A tryptophan on a loop, beside a helix bearing leucines and an aspartate, marked the site on this target, a carrier domain-containing protein from Actinomycetes. The binder was a 113-residue nanobody, numbered here sequentially rather than by an antibody scheme. All structures and outcomes below were computed, and none was measured in an experiment.

Target sequence: MVSGPTELEHVLTRLEILLNDVWDQRPAGAATSATAPLVSLGVDSLTLALLLDKVGREFHIDWTADTPPGAASSLRSIADLVLRRDGGGATAAEA

Starting nanobody: DVQLQASGGGSVQAGGSLRLSCVASQNIDDDYTLGWYRQVPGSQRERVALIRRNMVGFAGSVEGRFTISRDNAKNSIYLQMNNLKPEDSAVYYCRARDSGTYWGQGTQVTVSS

The two are predicted to dock like this:
Amino acid sequence: MVSGPTELEHVLTRLEILLNDVWDQRPAGAATSATAPLVSLGVDSLTLALLLDKVGREFHIDWTADTPPGAASSLRSIADLVLRRDGGGATAAEA
Amino acid sequence: DVQLQASGGGSVQAGGSLRLSCVASQNIDDDYTLGWYRQVPGSQRERVALIRRNMVGFAGSVEGRFTISRDNAKNSIYLQMNNLKPEDSAVYYCRARDSGTYWGQGTQVTVSS
């Protein structure tokens, strides 16, 4: 089992897959920057809400217990939240 | 299975408002992602808005003009459509999703210039 940097990369990879699943108007050649705010990449609030719904289901995050990420969020900031949500519980979201 | 019934469509001049309603046959609370889609003849159905618990979201083309709300006592969701444009003319569908997907009947919105 591998932890640390590969866990961040795993979460980022999952977030990119989930975003691609919900992003029906993705511009051709859209930037893949993990640190850019999603709104600046052309992700509207509907796409963000769909992404967060999938993230909550996959990583077992109850967005009513936390303030959900806003439009200024990036994939990296969401990944950091997933990894830091619960130092004991959230890291057990892997199958 | 969830049955959904959409209503509130009609004809309006550009700049006008309409409120769409969608009534579900059972509770539409924490287990459902609810939304509105629209379809123009000859095009694929596109997403307009969604609501789940405390999360709401809108397609960029309607951001700031449409709002979505939920009344759990009436098992209903609503789409308030303000500052309507001819480009908003379409058949609007409500949708509920949990492990399955359920569609309402369409309701026509026509915006004249």
């Amino acid at each position: 089992m591998v932890s640390g940097p590969t866990e961040l990369e795993h979460v980022l990879t999952r977030l990119e897959i989930l975003l691609n699943d919900v992003w029906d108007q993705r511009p051709a050649g859209a930037a893949t920057s993990a640190t850019a705010p999603l709104v600046s990449l052309g992700v509207d609030s509907l796409t963000l809400a769909l992404l967060l719904d999938k993230v909550g289901r996959e990583f077992h995050i109850d967005w009513t217990a936390d303030t959900p990420p806003g439009a200024a969020s990036s994939l990296r900031s969401i990944a950091d939240l997933v990894l830091r949500r619960d130092g004991g519980g959230a890291t057990a979201a892997e199958a | 299975d969830v049955q959904l019934q959409a209503s509130g469509g009609g004809s309006v001049q550009a700049g006008g408002s309409l409120r769409l309603s969608c009534v579900a046959s059972q509770n539409i609370d924490d287990d459902y992602t609810l939304g509105w889609y629209r379809q123009v003849p000859g095009s694929q159905r596109e997403r307009v808005a969604l609501i789940r618990r405390n999360m709401v979201g809108f397609a960029g083309s309607v951001e700031g003009r449409f709002t979505i709300s939920r009344d759990n006592a009436k098992n209903s969701i609503y789409l308030q459509m303000n500052n309507l444009k001819p480009e908003d003319s379409a058949v609007y569908y409500c949708r509920a999703r949990d492990s399955g997907t359920y569609w309402g009947q369409g309701t026509q919105v026509t915006v004249s210039s």

The nanobody's CDR2 lay along the target helix running from Ser45 to Arg57 and reached the loop tryptophan, Trp63. From the binder's framework, Arg47 hydrogen-bonded to the backbone of target Val22, Glu63 to target Ser45, and the backbone of Gly60 to target Asp44. Each round mutated the best design so far, called the template, and was judged against it.

Round 1 put asparagine in place of Arg52 and glutamate in place of Gly57, both in CDR2. The arginine had formed a salt bridge with target Asp53 close to target Arg57, while the glycine had grazed target Ser45, Leu46 and Ala49. In this binder, the pair sharply reduced predicted binding. No reliable placement emerged, so contacts could not apportion the blame, though glutamate may have lacked room against the helix.

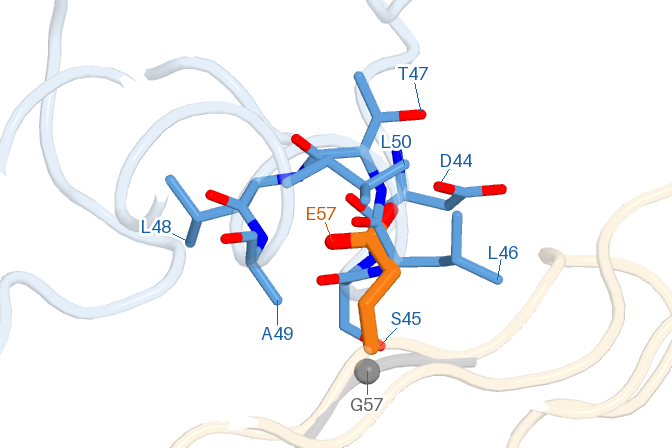
Glutamate in place of Gly57, laid onto the earlier pose near target Ser45, Leu46 and Ala49, with the old residue gray, the new orange and the target's residues blue. The close-ups each come from a single predicted structure, whose polar contacts are dashed; a bond that most other predictions lack is treated as absent in the text.

Round 2 tried serine in place of Asn54, which had rested against target Thr64, and tyrosine in place of Phe58, whose backbone had hydrogen-bonded to target Ser45 and Leu46. This form of the binder was predicted to grip the target less tightly. Its position on the target was uncertain, which left the loss unexplained.

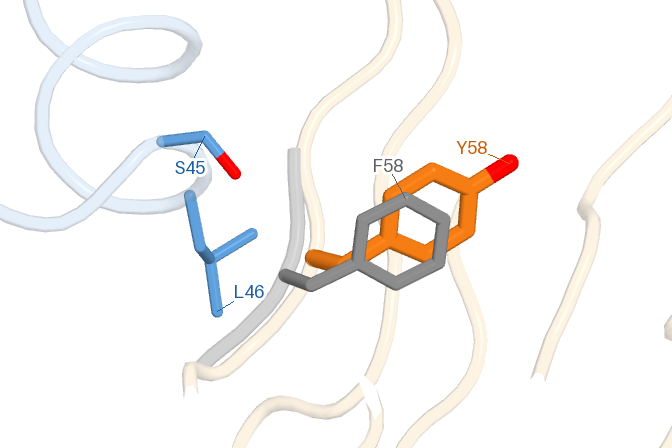
Tyrosine in place of Phe58, beside target Ser45 and Leu46.

Round 3 introduced serine in place of Thr33 in CDR1 and leucine in place of Met55 in CDR2. The threonine had only brushed target Asp53 and Arg57, whereas the methionine had nestled against target Leu52, Asp53 and Trp63. Following these mutations, the target was expected to be bound better than by the template, and both were carried forward. Each new residue kept its predecessor's partners. Leucine may have filled the largely hydrophobic patch with less flexibility to lose, but its effect was not separated from the serine's.

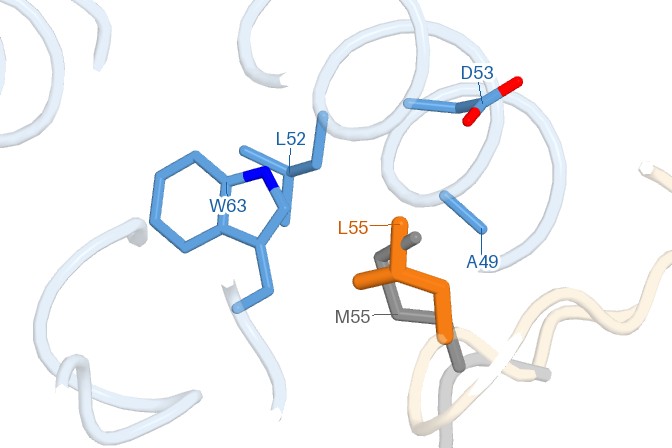
Leucine in place of Met55, among target Ala49, Leu52, Asp53 and Trp63.

Round 4 placed phenylalanine at two CDR2 positions, in place of Leu50 and Leu55. The first leucine had touched the target's own Leu50, and the second target Leu52, Asp53 and Trp63. The mutations greatly reduced modelled binding, and the template stood. No dependable complex was obtained, perhaps because the rings were too bulky for these spaces.

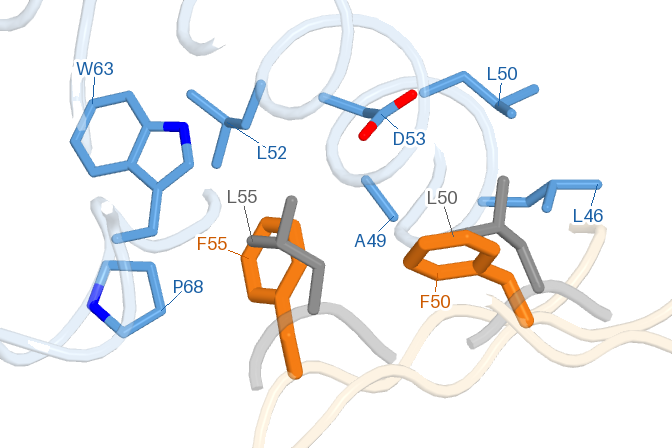
Phenylalanine in place of Leu50 and Leu55, with target Leu46, Leu50, Leu52 and Trp63.

Round 5 put arginine in place of both Asn54, which had leaned on target Thr64, and Gly57, which had skimmed target Ser45, Leu46 and Ala49. The double-arginine form was predicted to hold the target far less tightly and was dropped. It had no clear docking position. Crowding at position 57 was a plausible cause, although either arginine could have contributed.

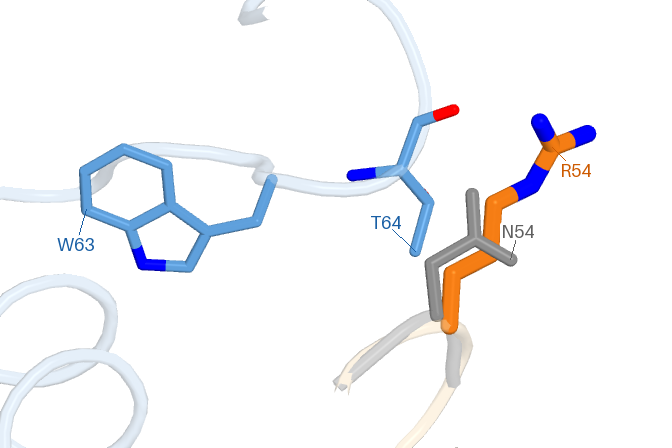
Arginine in place of Asn54, laid onto the earlier pose beside target Trp63 and Thr64.

Round 6 tested valine in place of Arg52, which had paired with target Asp53 while pressing against the like-charged target Arg57. With this mutation, the target was predicted to be bound better, and the variant became the template. Valine sat against target Asp53, and binder Leu50 regained a contact with target Leu46 that had lapsed in round 3. Relief from charge repulsion probably outweighed the lost salt bridge.

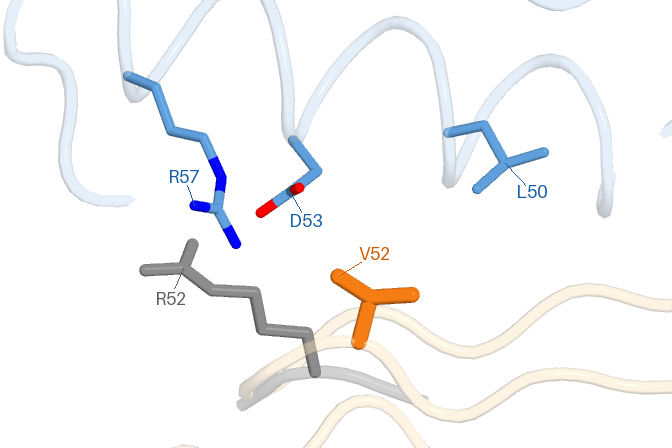
Valine in place of Arg52, near target Leu50, Asp53 and Arg57.

Round 7 tried isoleucine in place of Leu55, then in contact with target Ala49, Leu52, Asp53 and Trp63. In this binder, the mutation cut predicted binding severely and was not kept. Isoleucine retained the other partners but lost target Asp53. Since the two side chains are isomers, shape was the likely cause, with a branch next to the backbone fitting poorly.

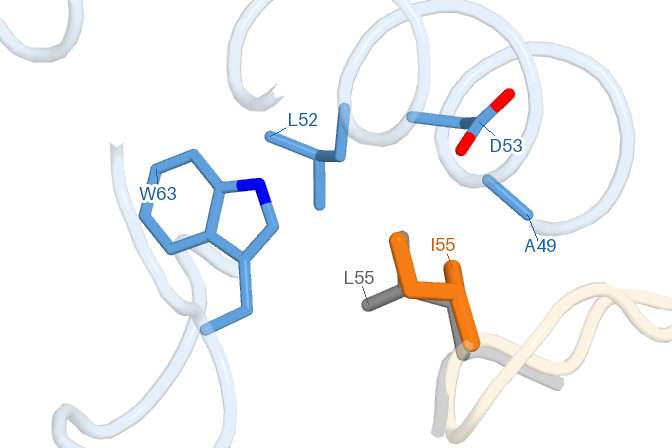
Isoleucine in place of Leu55, among target Ala49, Leu52, Asp53 and Trp63.

Round 8 combined alanine in place of Asn54 with tyrosine in place of Phe58. The asparagine had hydrogen-bonded to the backbone of target Trp63, and the phenylalanine's backbone to target Ser45 and Leu46. This form was computed to grip about as tightly as the template, which stayed unchanged. Alanine lay against target Thr64, and tyrosine preserved the backbone bonds. Either both mutations mattered little or their effects cancelled.

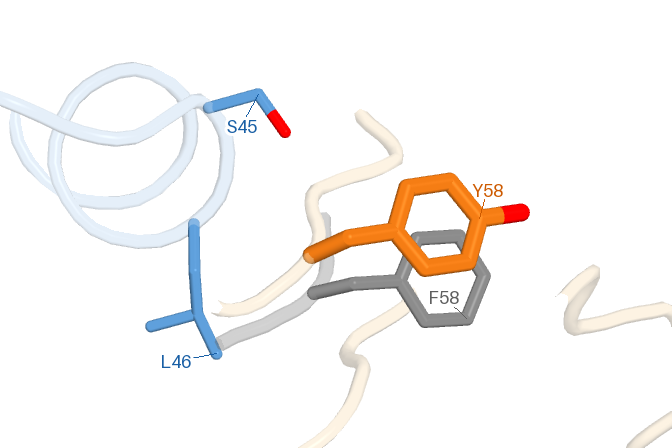
Tyrosine in place of Phe58, with target Ser45 and Leu46.

Round 9 paired tyrosine in place of Phe58, the backbone partner of target Ser45 and Leu46, with lysine in place of Arg97, a CDR3 residue without lasting target contact. Following these mutations, the target was expected to be bound better, and both entered the template. Tyrosine made the same backbone bonds and lysine found no steady partner, so the contacts neither explained the gain nor assigned it to one mutation.

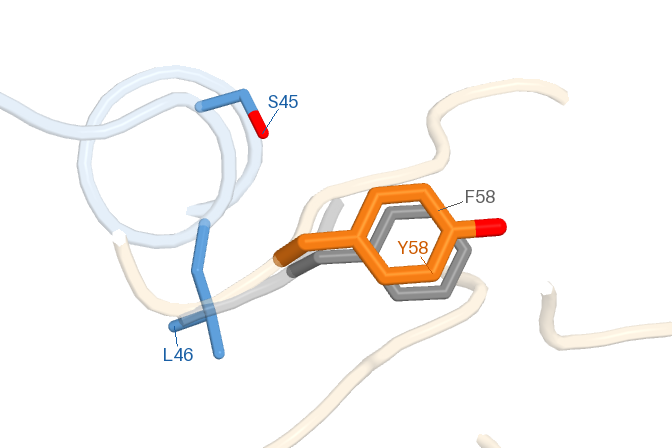
Tyrosine in place of Phe58, next to target Ser45 and Leu46.

Round 10 put methionine in place of Val56, which had lightly touched target Ser45 and Ala49, and phenylalanine in place of Tyr58, whose backbone had bonded to target Ser45 and Leu46. Together they reduced predicted binding and were set aside. Both positions kept their contacts, but binder Asn54 left target Thor64, and binder Leu55 traded target Pro68 for Pro69. This suggested a small, unfavorable shift of CDR2 against the target loop.

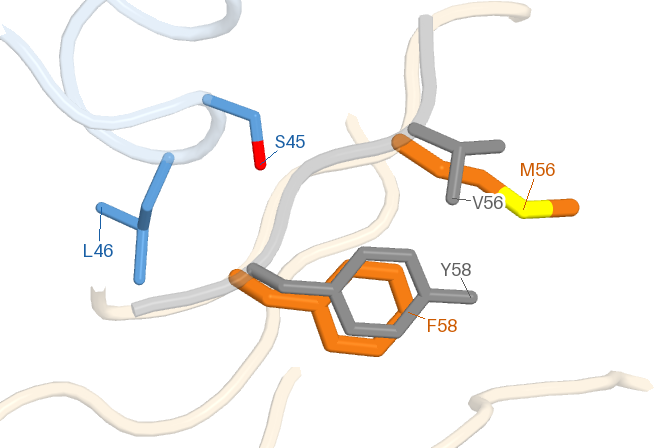
Phenylalanine in place of Tyr58 and methionine in place of Val56, near target Ser45 and Leu46.

Round 11 tested isoleucine in place of Gly57, which had sat just within reach of target Ser45, Leu46 and Ala49. The isoleucine form was predicted to grip far less tightly. The nanobody docked differently, with the new side chain against target Thr35 and Arg76. The original arrangement apparently had no space for it.

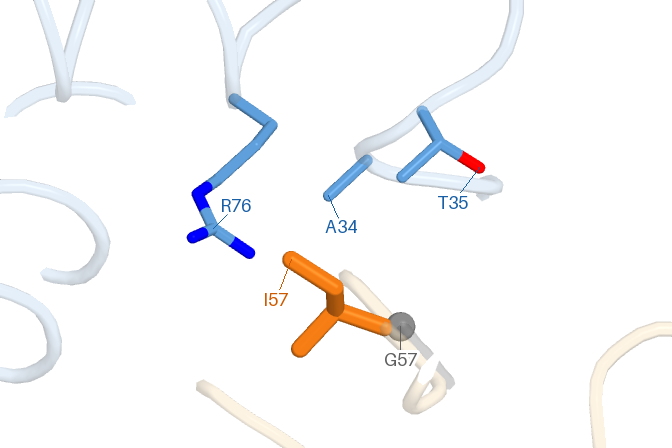
Isoleucine in place of Gly57, with the old binder laid onto the new pose near target Ala34, Thr35 and Arg76.

Round 12 tried phenylalanine in place of Leu55, which had fitted among target Ala49, Leu52, Asp53, Trp63 and Pro68. After this mutation, the target was expected to be bound much worse than by the template. The ring still met target Ala49, Leu52 and Trp63 but missed Asp53 and Pro68, implying that extra hydrophobic bulk could not replace leucine's fit.

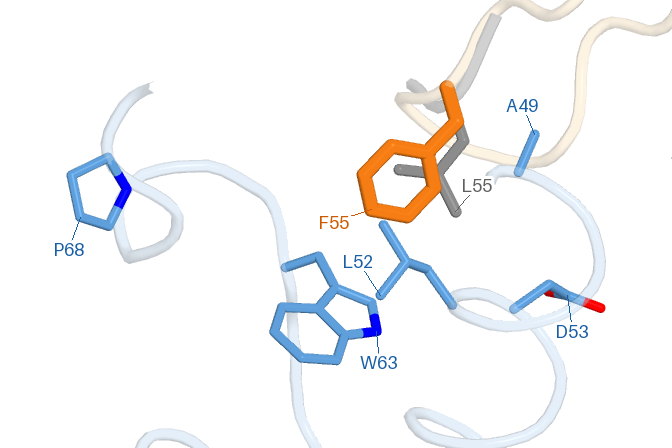
Phenylalanine in place of Leu55, among target Ala49, Leu52, Asp53, Trp63 and Pro68.

Round 13 introduced asparagine in place of Val56, a glancing neighbor of target Ser45 and Ala49. In this binder, the mutation lowered computed binding. Asparagine brushed only target Ala49, while binder Asn54 lost its bond to the backbone of target Trp63 and binder Leu55 lost target Pro68. Valine may therefore have helped by holding its neighbors in position.

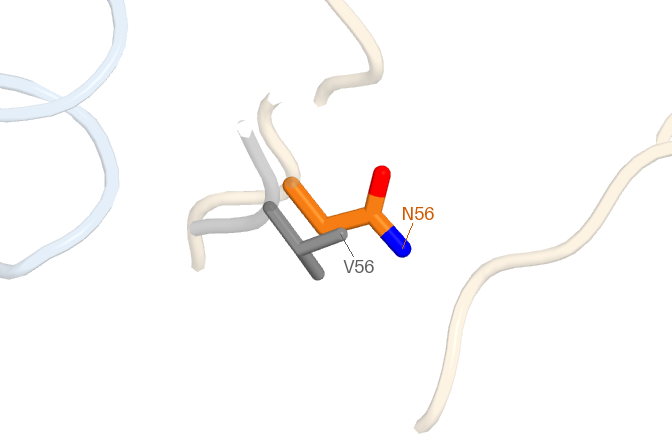
Asparagine in place of Val56, with no target residue close enough to be drawn.

Round 14 combined valine in place of Leu55 with lysine in place of Ala59. The leucine had occupied the patch around target Leu52 and Trp63, and the alanine had grazed target Asp44 and Leu46. This form was modelled as gripping far less tightly. Lysine kept the alanine's faint contacts, but valine reached only target Ala49 and Pro68, and binder Asn54 lost its bond to target Trp63. Valine was probably too short, though a cost from lysine could not be excluded.

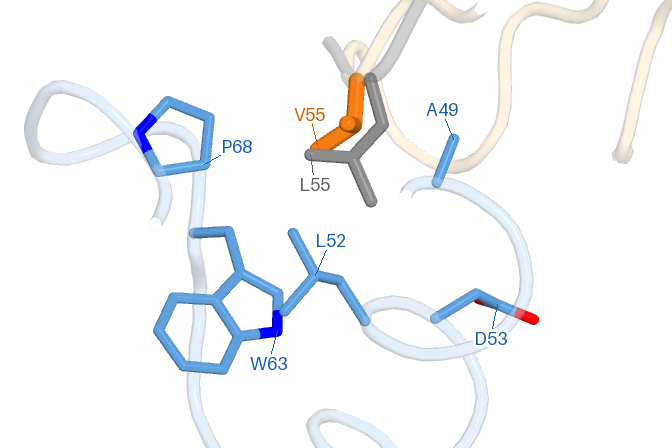
Valine in place of Leu55, with target Ala49, Leu52, Asp53, Trp63 and Pro68.

Round 15 put threonine in place of Val56 and isoleucine in place of Gly57, where both old residues had skimmed the helix around target Ser45 and Ala49. Following these mutations, the target was predicted to be bound far worse than by the template. The nanobody relocated, with threonine making backbone hydrogen bonds to target Thr32 and Ala34 and isoleucine meeting target Thr35 and Arg76. The resemblance to round 11 pointed to isoleucine as the cause.

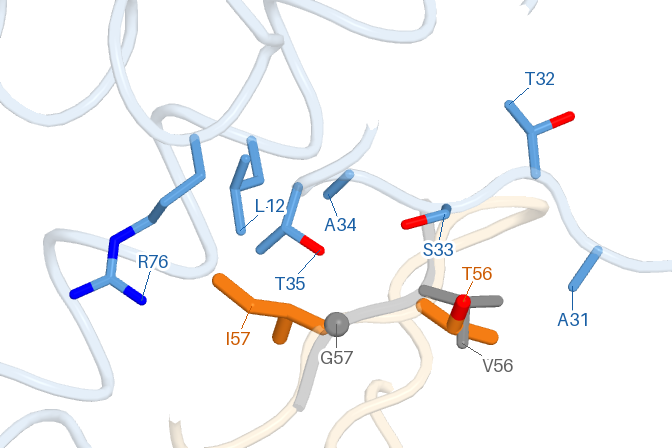
Threonine in place of Val56 and isoleucine in place of Gly57, with the old binder laid onto the new pose near target Thr32, Ala34, Thr35 and Arg76.

Round 16 tested arginine in place of Val52, which had rested on target Asp53. The reversion reduced predicted binding, so valine stayed. The salt bridge to target Asp53 returned, but so did the closeness to target Arg57, and binder Leu55 lost target Ala49. As in round 6, the ion pair seemed not to repay the neighboring repulsion.

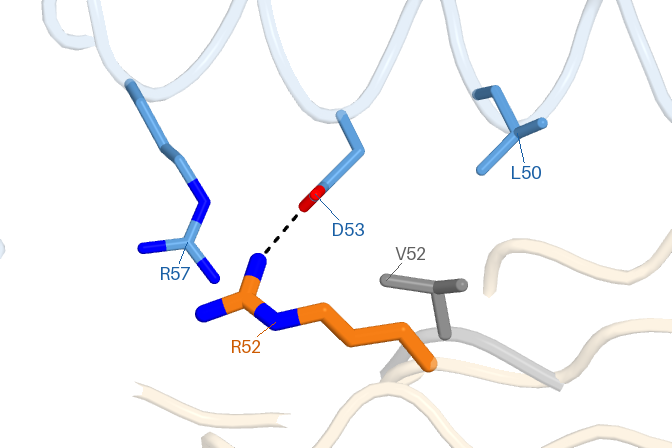
Arginine in place of Val52, near target Leu50, Asp53 and Arg57.

Round 17 tried proline in place of Gly57 and histidine in place of Tyr58. The glycine had lain lightly against the helix, next to the tyrosine's backbone bonds with target Ser45 and Leu46. This form was expected to grip much less tightly, and it could not be placed with confidence. Proline may have distorted the bonding segment, but histidine's share was unknown.

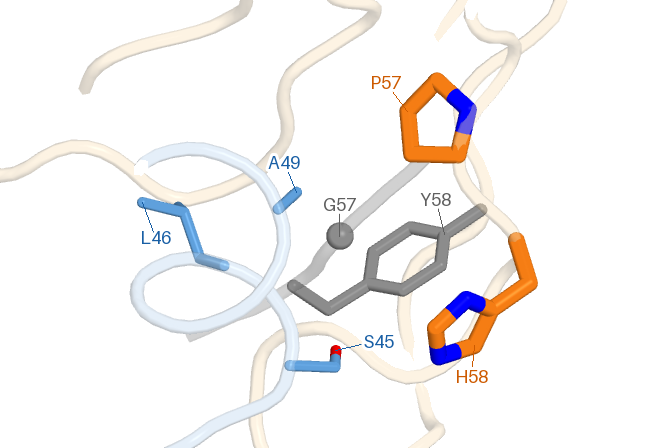
Proline in place of Gly57 and histidine in place of Tyr58, laid onto the earlier pose by target Ser45, Leu46 and Ala49.

Round 18 put phenylalanine in place of Leu50, which had touched target Leu46 and Leu50, and proline in place of Tyr58, the backbone partner of target Ser45 and Leu46. With this pair, the target was computed to be bound far worse. The nanobody shifted, the ring meeting target Ser45, Leu46 and Ala49 while proline scarcely reached Ser45. Binder Asp31 and Arg47 gained salt bridges to target Arg57 and Asp44 respectively, but the hydrogen bonds to target Val22 and Trp63 disappeared. Proline lacks an amide hydrogen, which probably helped break the backbone pairing, and the ring may have added strain.

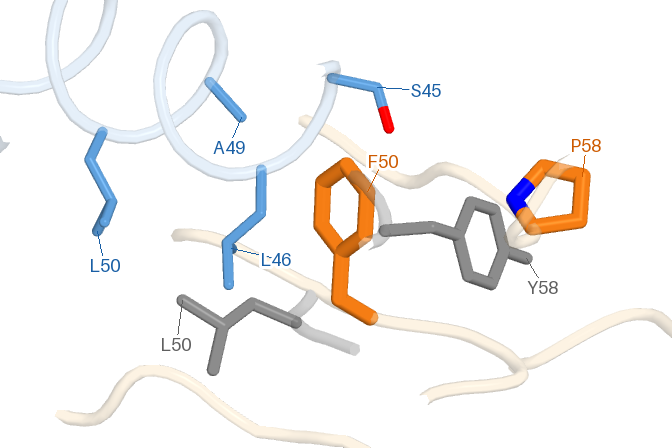
Phenylalanine in place of Leu50 and proline in place of Tyr58, with target Ser45, Leu46, Ala49 and Leu50.

Round 19 introduced asparagine in place of Gly57, which had made only slight contact with target Ser45, Leu46 and Ala49. In this binder, the mutation greatly reduced predicted binding and left no trustworthy placement. That a polar side chain failed as the hydrophobic isoleucine had suggested a need for glycine's small size or backbone freedom.

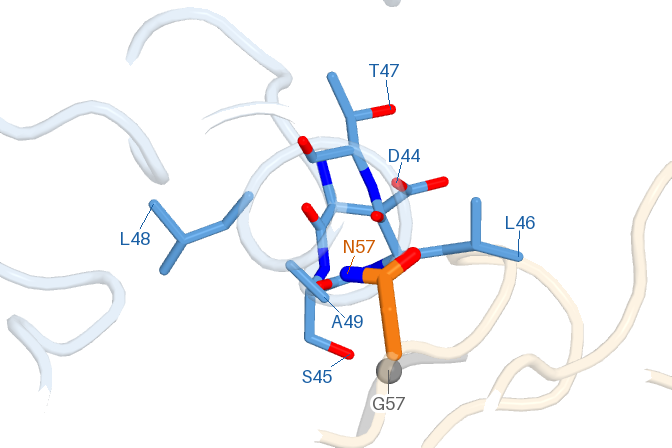
Asparagine in place of Gly57, laid onto the earlier pose near target Ser45, Leu46 and Ala49.

The best design was the template from round 9, predicted to bind far better than the start and with a confidently modelled interface. It carried serine in place of Thr33, valine in place of Arg52, leucine in place of Met55, tyrosine in place of Phe58 and lysine in place of Arg97.

Final nanobody: DVQLQASGGGSVQAGGSLRLSCVASQNIDDDYSLGWYRQVPGSQRERVALIVRNLVGYAGSVEGRFTISRDNAKNSIYLQMNNLKPEDSAVYYCRAKDSGTYWGQGTQVTVSS

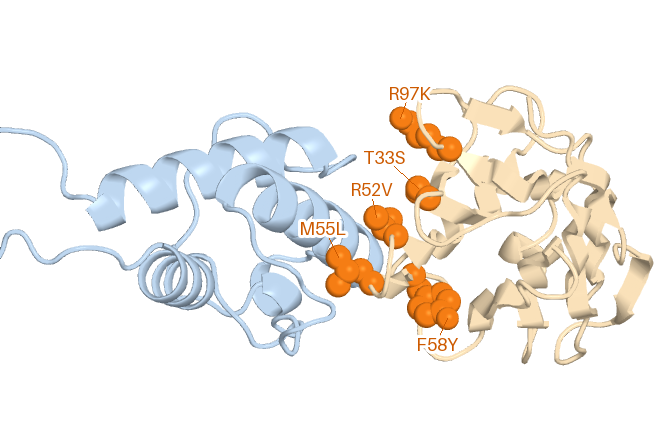
The whole final complex, with the target pale blue, the binder pale orange and the side chains that differ from the start as orange spheres.

For this target, the predictions favored a closely fitted CDR2. They preferred leucine at binder position 55, against target Leu52 and Trp63, and the small, uncharged valine over arginine at position 52, where target Asp53 and Arg57 lay side by side. They also favored glycine at position 57, valine at 56 and an intact backbone at 58 for bonding to target Ser45 and Leu46. Phenylalanine and tyrosine both supplied that backbone, and the separate benefits of binder Tyr58, Ser33 and Lys97 were never established. Binder Leu50 and Asn54 completed the interface together with the unmutated framework residues Gly60, Glu63 and Arg47, the last now in a salt bridge with target Asp24. The predictions argued against beta-branched or aromatic residues at binder position 55, arginine at 52, phenylalanine at 50 combined with proline at 58, and every replacement tried for Gly57.